Q: What is the starting design, and how does it sit on its target?

Target, a C-type lectin domain-containing protein from Pteriomorphia: MEYKALLIFCFILLYRDSKGASCPHGWTSHAFSCYVFIEDLLIDFTESTSFCNRIQGKLVEIESEDENNFIRNYLLHNTTHTQNFWIGGTDAVFENEWRWMSTLEKMGFTDWSPTQPDNYMSHQDCAMFFLSDNYHWNDHYCDVKAGYICEREIEEGSSVIG

Starting minibinder: PPSLETLYEKAVEFEEEAARLRRRIAEAEGDDDDDDDELARLKEDLHATPVKMKILALWIGYQLAKQ

Backbone model:
Amino acid sequence: MEYKALLIFCFILLYRDSKGASCPHGWTSHAFSCYVFIEDLLIDFTESTSFCNRIQGKLVEIESEDENNFIRNYLLHNTTHTQNFWIGGTDAVFENEWRWMSTLEKMGFTDWSPTQPDNYMSHQDCAMFFLSDNYHWNDHYCDVKAGYICEREIEEGSSVIG
Amino acid sequence: PPSLETLYEKAVEFEEEAARLRRRIAEAEGDDDDDDDELARLKEDLHATPVKMKILALWIGYQLAKQ
């Protein structure tokens, strides 16, 4: 293998690693996504959705156990343990059909607390990580104020080598 | 995922439900008070309707962005 080809290959590997770390300041990277956990300004579900969209993300949508474990671990170790956190799932439009906001797809992966969702007292149509359930999921009234988690993809071509 | 036509049909359903709830609340407030629990339930249902409509409006927006 020629020396120049080896150097080009090494630069490509270093460049890709740098892109894996290219989340905005204050965001946490996991896999190919960036996450921000907000608990110091409490807002409702639709406000959270709109805020995350305005910062070029979405209210978090959880599609795998790996993603869920990362988020729960962050909540357990890196937050004040005073707030529930909105996620981007709801059954407000089609009752008992939990769907993600950005895709309108039915949830495949879920992590509901035991006996949840129970839709207790009707109209608990939005999903959140629930503090008192060790950050397993619960349904709640969509207009209560809580913390929230925004997600966005790591941007290609924005990394800096060095 | 549900079609845009289905989402517009849901919007009509929510508006019709809100109209029904307003009529029933007006009737209950004009009658005797032995249905206080029913009146509270009707008001809660009416309160939830604009919340559902906000979410539906966001979904219609997402669906239009995909077109």

A: It has two helices. Helix 2 lays I55, L58 and W59 around the target's M101, while helix 1 and the N-terminal loop cover the target's V93, F94 and L104. All structures and binding effects here are computed estimates that only experiments could confirm.

Q: Does binding get worse or better with L56->F?

A: Worse, the prediction says. Either side chain rests on the target's V93, but the binder's W59 loses its hydrogen bond to the backbone of target M101. The larger ring may disturb the neighbouring fit. The starting design remains the current lead.

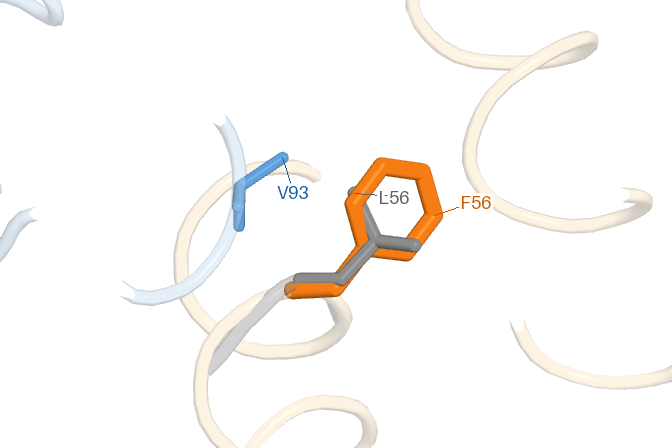
L56->F beside target V93, with the old side chain gray, the new one orange and target residues blue. Throughout, dashed lines are the polar contacts of just the one model drawn; the discussion ignores those that don't recur across predictions.

Q: Characterise the outcome of P1->K, L56->Y and W59->F.

A: Greatly impaired predicted binding. Y56 gains a hydrogen bond to the backbone of target V93, but the binder's K10 loses its own. K1 only grazes the target, and F59 gives up target F94, R99 and the M101 hydrogen bond. The blame cannot be divided among them.

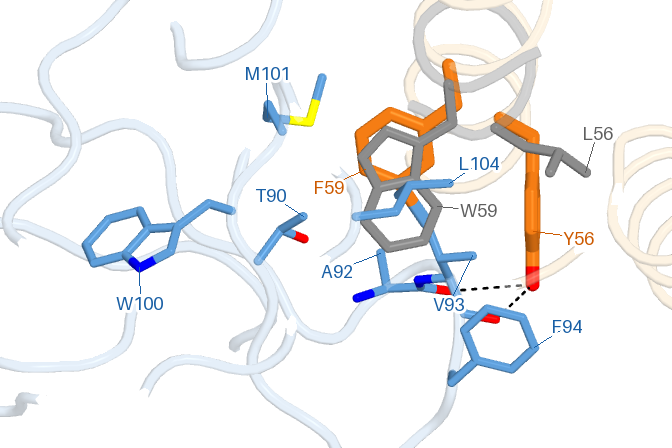
W59->F and L56->Y near target V93, F94 and M101.

Q: Is binding impaired by K52->Q, I55->Q and Q63->W?

A: Yes, severely, in the model. Q52 adds a hydrogen bond to the backbone of target A92, but Q55 leaves target M101 and C142, and W63 scarcely reaches target L104. A polar amide at 55 plausibly suits its oily surroundings poorly.

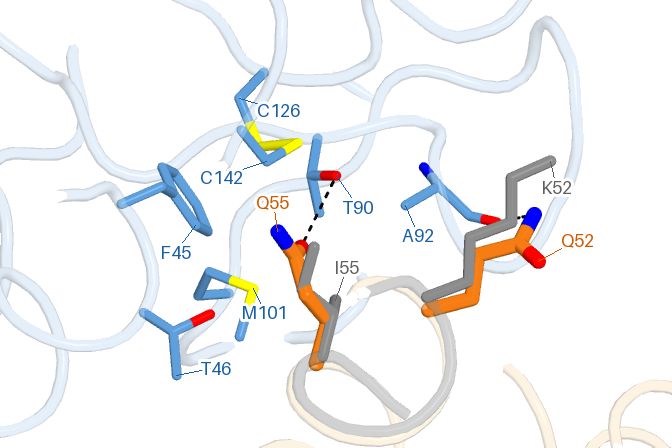
I55->Q and K52->Q near target F45, A92 and M101.

Q: Is K54->N worse or better?

A: Most likely neither, by the calculation. Both residues merely brush the target's T46, so there seems little to lose. The current lead stays.

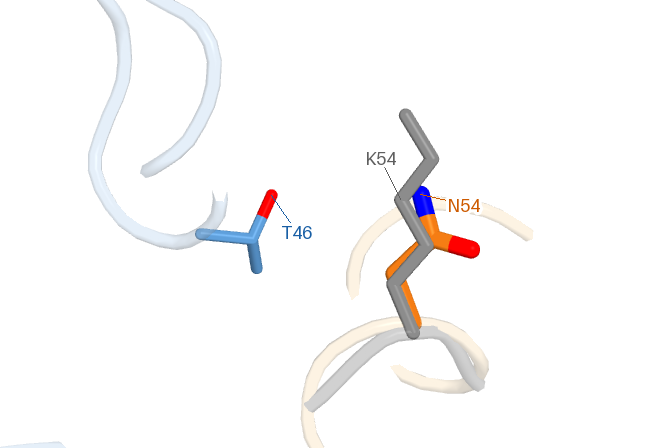
K54->N beside target T46.

Q: What is the outcome of F14->A, E44->D and V51->I?

A: Essentially unchanged predicted binding, so none is kept. A14 lets go of target V93, binder position 44 stays peripheral, and I51 keeps target C142 and D143. The binder's K10 loses its hydrogen bond while its K52 and I55 pick up target V93, perhaps compensating.

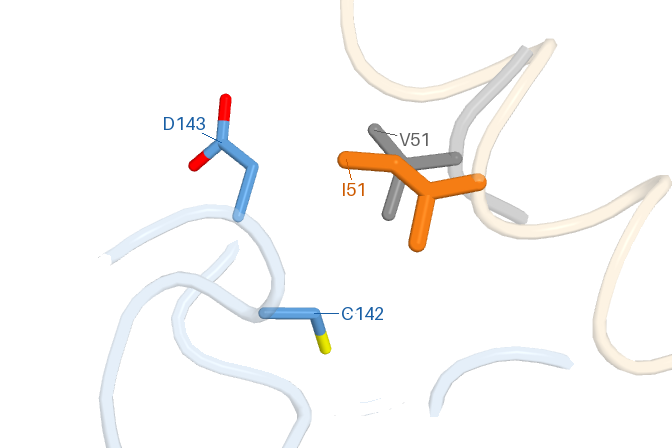
V51->I beside target C142 and D143.

Q: Do D34->G, V51->I and Y62->M impair binding?

A: Not at all; it is predicted to improve. Binder position 34 makes no lasting contact either way, I51 keeps only target D143, and M62 stays on target M101 while giving up S102 and the hydrogen bond to N53. The contacts do not explain the gain. This candidate becomes the current lead, carrying all three substitutions.

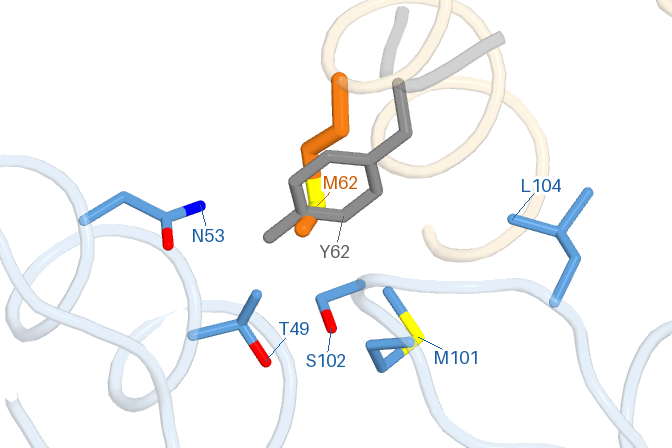
Y62->M near target N53, M101 and S102.

Q: Does binding get worse or better with K10->A, R41->E and I55->L?

A: Much worse, as modelled. Alanine cannot replace lysine's hydrogen bond to the backbone of target V93 or its packing on V93 and F94. L55 loses target M101, and E41 only skims target M121. Either loss could matter.

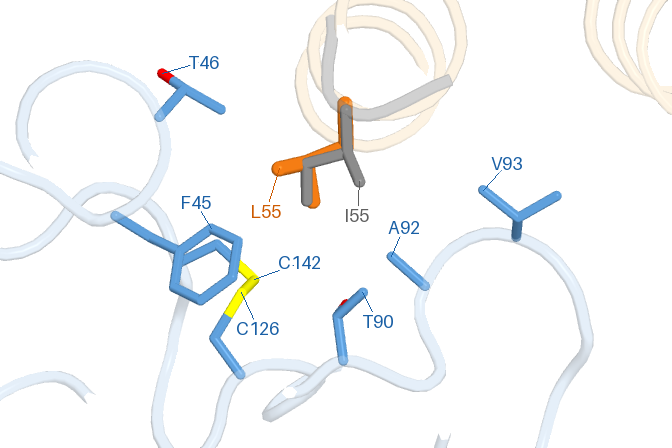
I55->L near target F45 and C142.

Q: Characterise L7->Y, F14->V and E44->T.

A: Sharply impaired predicted binding. Y7 keeps target F94 and L104, V14 drops target V93, and T44 stays marginal. The binder's P1 and P2 both come off target L104, so the bulkier tyrosine may displace the N-terminus.

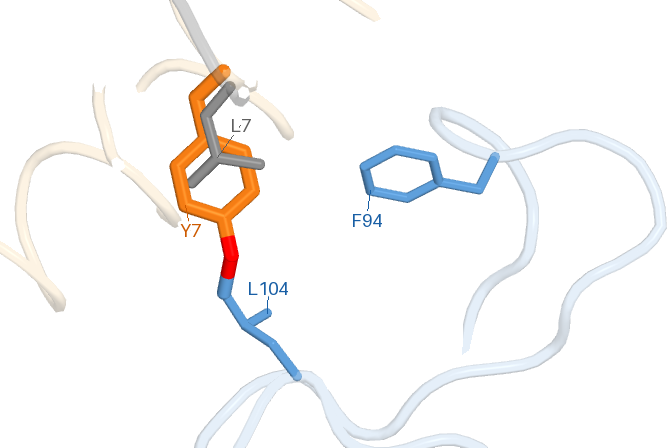
L7->Y beside target F94 and L104.

Q: Is binding impaired by A48->K, K52->R and W59->Y?

A: No, it is predicted to hold, though the current lead stays. K48 gains a salt bridge with target D125. R52 trades its links to target E95 and H123 for a hydrogen bond to the A92 backbone. Y59 leaves target V93 and F94 and bonds to the T103 backbone. Gains and losses may cancel.

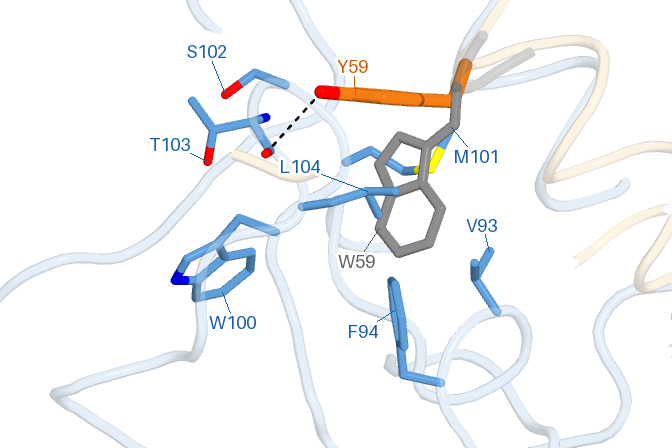
W59->Y near target M101, T103 and L104.

Q: Are E44->D, K52->Y and M62->W together worse or better?

A: Worse, by prediction. Binder position 44 remains marginal, and Y52 exchanges the salt bridge with target E95 for a hydrogen bond to D125. W62 spreads onto target T49, N53 and S102, yet the binder's I55 loses target C142. Broader coverage need not mean a better fit.

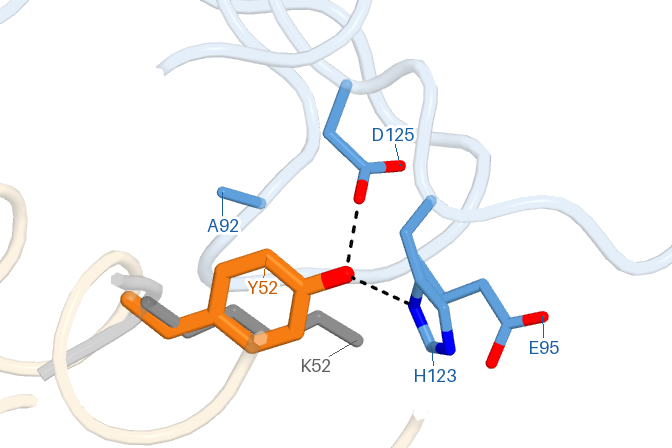
K52->Y near target E95, H123 and D125.

Q: What is the outcome of H47->Y?

A: Unchanged computed binding, and it is not kept. Tyrosine's hydroxyl can donate a hydrogen bond as histidine does, and the one to target D143 survives.

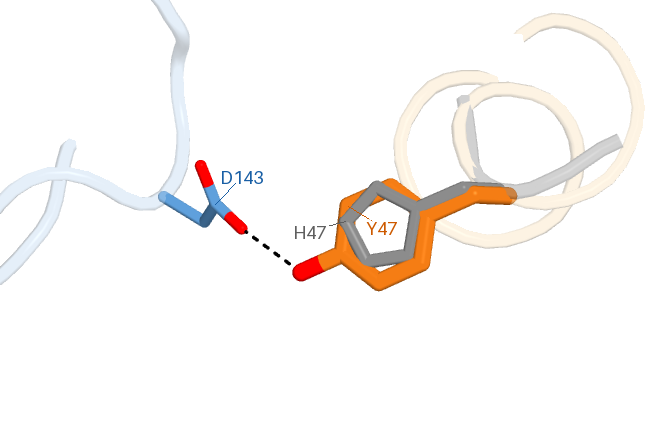
H47->Y beside target D143.

Q: Do P1->D, F14->Y and K54->R impair binding?

A: Yes, according to the model. D1 forms a salt bridge with target R99, but leaves L104 and sits near the like-charged E105, which may outweigh it. Y14 adds hydrogen bonds to the backbone of target A92 and V93, while R54 loosens contact with target T46.

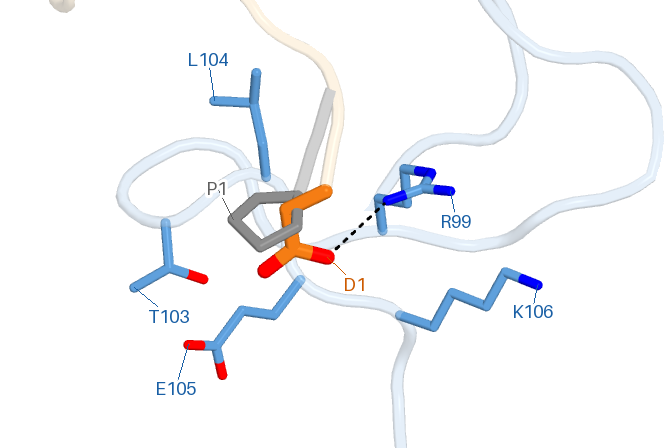
P1->D near target R99, L104 and E105.

Q: Does binding get worse or better with K10->H, R41->K and D45->A?

A: Worse, the calculation suggests. H10 still lies against target V93 and F94 but lacks the backbone hydrogen bond, and A45 cannot bond to target H123. Binder position 41 stays clear of the target, making those missing bonds the likelier cause.

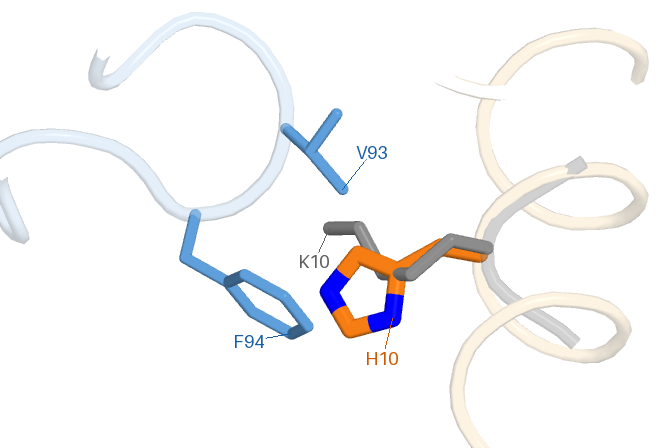
K10->H beside target V93 and F94.

Q: Characterise K54->R alone.

A: Unchanged predicted binding, so the current lead stands. Arginine only grazes the target's D44 and T46, and the binder's K52 loses its hydrogen bond to target H123. This suggests the earlier decline involved P1->D or F14->Y.

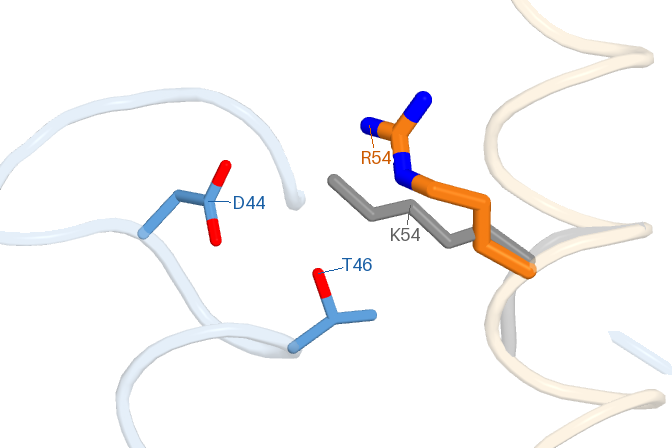
K54->R near target D44 and T46.

Q: Is binding impaired by L7->M?

A: No, the model preserves it, without a gain worth keeping. Methionine holds target L104 but not F94, and the binder's W59 loses its hydrogen bond to target M101. Neither lost contact appears essential.

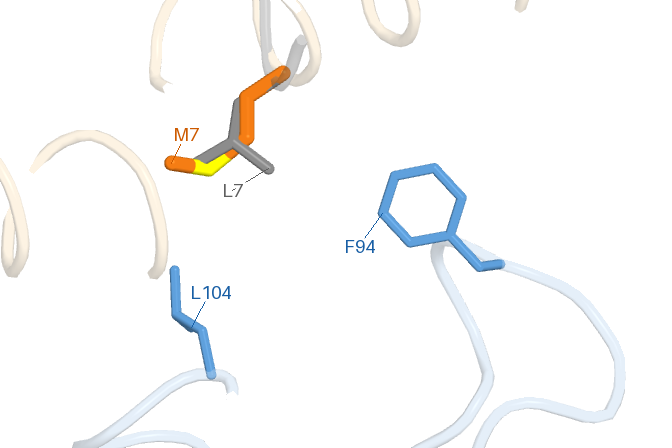
L7->M near target F94 and L104.

Q: Is the candidate with E44->Y, K52->R and K54->R worse or better?

A: Worse, as computed. Y44 settles on target Y141, and R54 bonds to target D44 and T46. However, R52 again swaps target E95 and H123 for the A92 backbone, and the binder's A48 leaves target H123. The contacts give no clear cause.

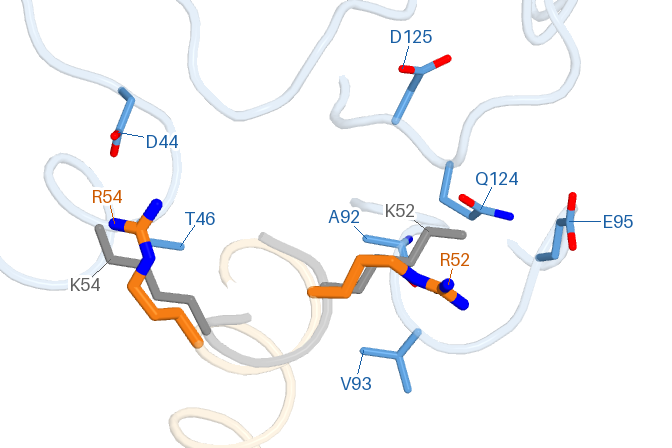
K52->R and K54->R near target D44, T46, A92 and E95.

Q: What is the outcome of P1->Y, E44->R and K66->E?

A: Impaired predicted binding. Y1 loses proline's snug contact with target L104 and E105, and R44 remains peripheral. Glutamate cannot donate lysine's hydrogen bond to the backbone of target S102, so both ends of the binder may loosen.

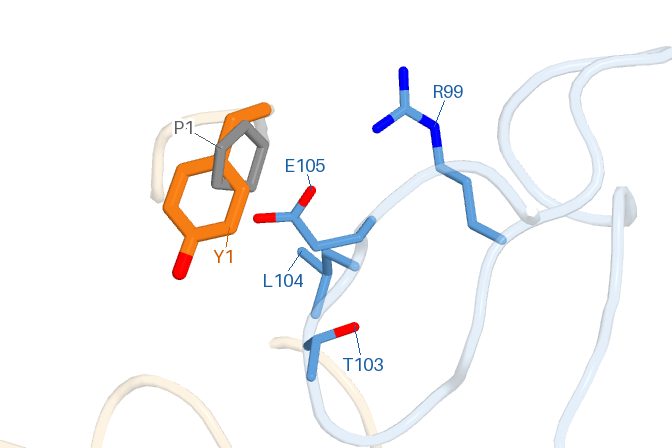
P1->Y near target L104 and E105.

Q: Does W59->M impair binding?

A: Not at all; the model has it enhanced. Methionine keeps target V93, M101 and L104 while shedding T90, F94, R99 and the backbone hydrogen bond. A flexible, nonpolar chain may fit here more comfortably than a rigid ring. This becomes the current lead.

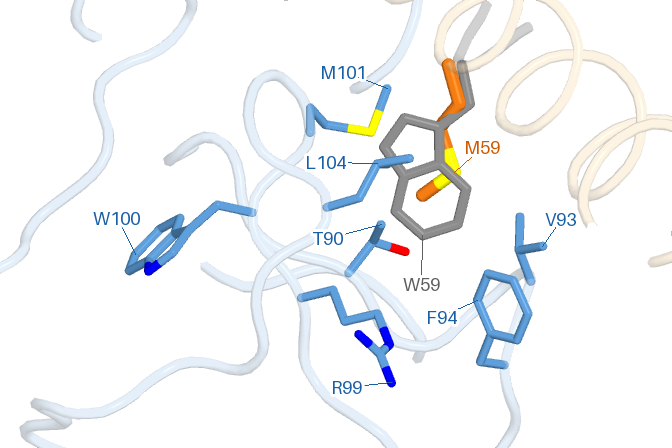
W59->M near target V93, M101 and L104.

Q: Does binding get worse or better with P2->L, I55->L and L56->I?

A: Worse, the prediction says. L2 and I56 keep their partners, but L55 trades target C142 for T46, and the binder's L7 slips off target F94. All three remain nonpolar, which points to shape as the problem.

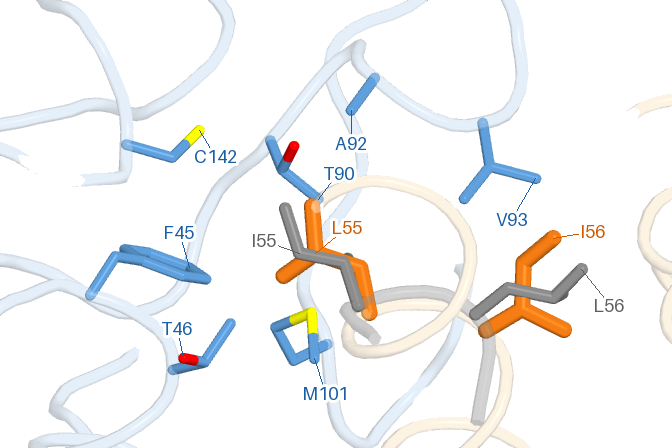
I55->L and L56->I near target F45, V93, M101 and C142.

Q: Which design is best overall?

A: The one carrying D34->G, V51->I, Y62->M and W59->M. It is predicted to bind better than the start, with a confidently modelled interface.

Its sequence: PPSLETLYEKAVEFEEEAARLRRRIAEAEGDDDGDDDELARLKEDLHATPIKMKILALMIGMQLAKQ

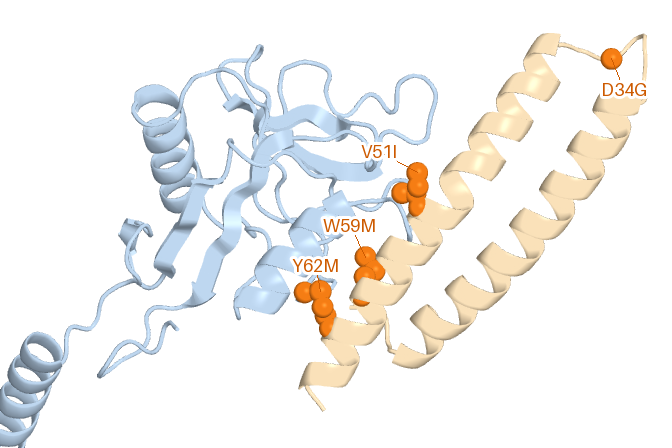
The final complex, target pale blue and binder pale orange, with side chains that differ from the start as orange spheres.

Q: What does this target want from a binder?

A: The predictions favor well-fitted nonpolar side chains over the target's F45, V93, F94, M101 and L104. On helix 2, that means I55, L56 and M59, with L58 and M62 alongside. Only the preferences for leucine over phenylalanine at 56 and methionine over tryptophan at 59 come from single substitutions.

The predictions also favor keeping the binder's P1 and P2 against target L104, a leucine-sized chain at 7, and lysine at 10 to reach the backbone of target V93. The binder's D45 and K66 add hydrogen bonds at the edges, while its positions 47 and 54 tolerate some change.

They disfavor an aromatic ring at binder position 56, and every candidate replacing P1, K10 or I55 fares worse, though always alongside other substitutions. Extra bulk and new polar contacts bring no dependable predicted gain.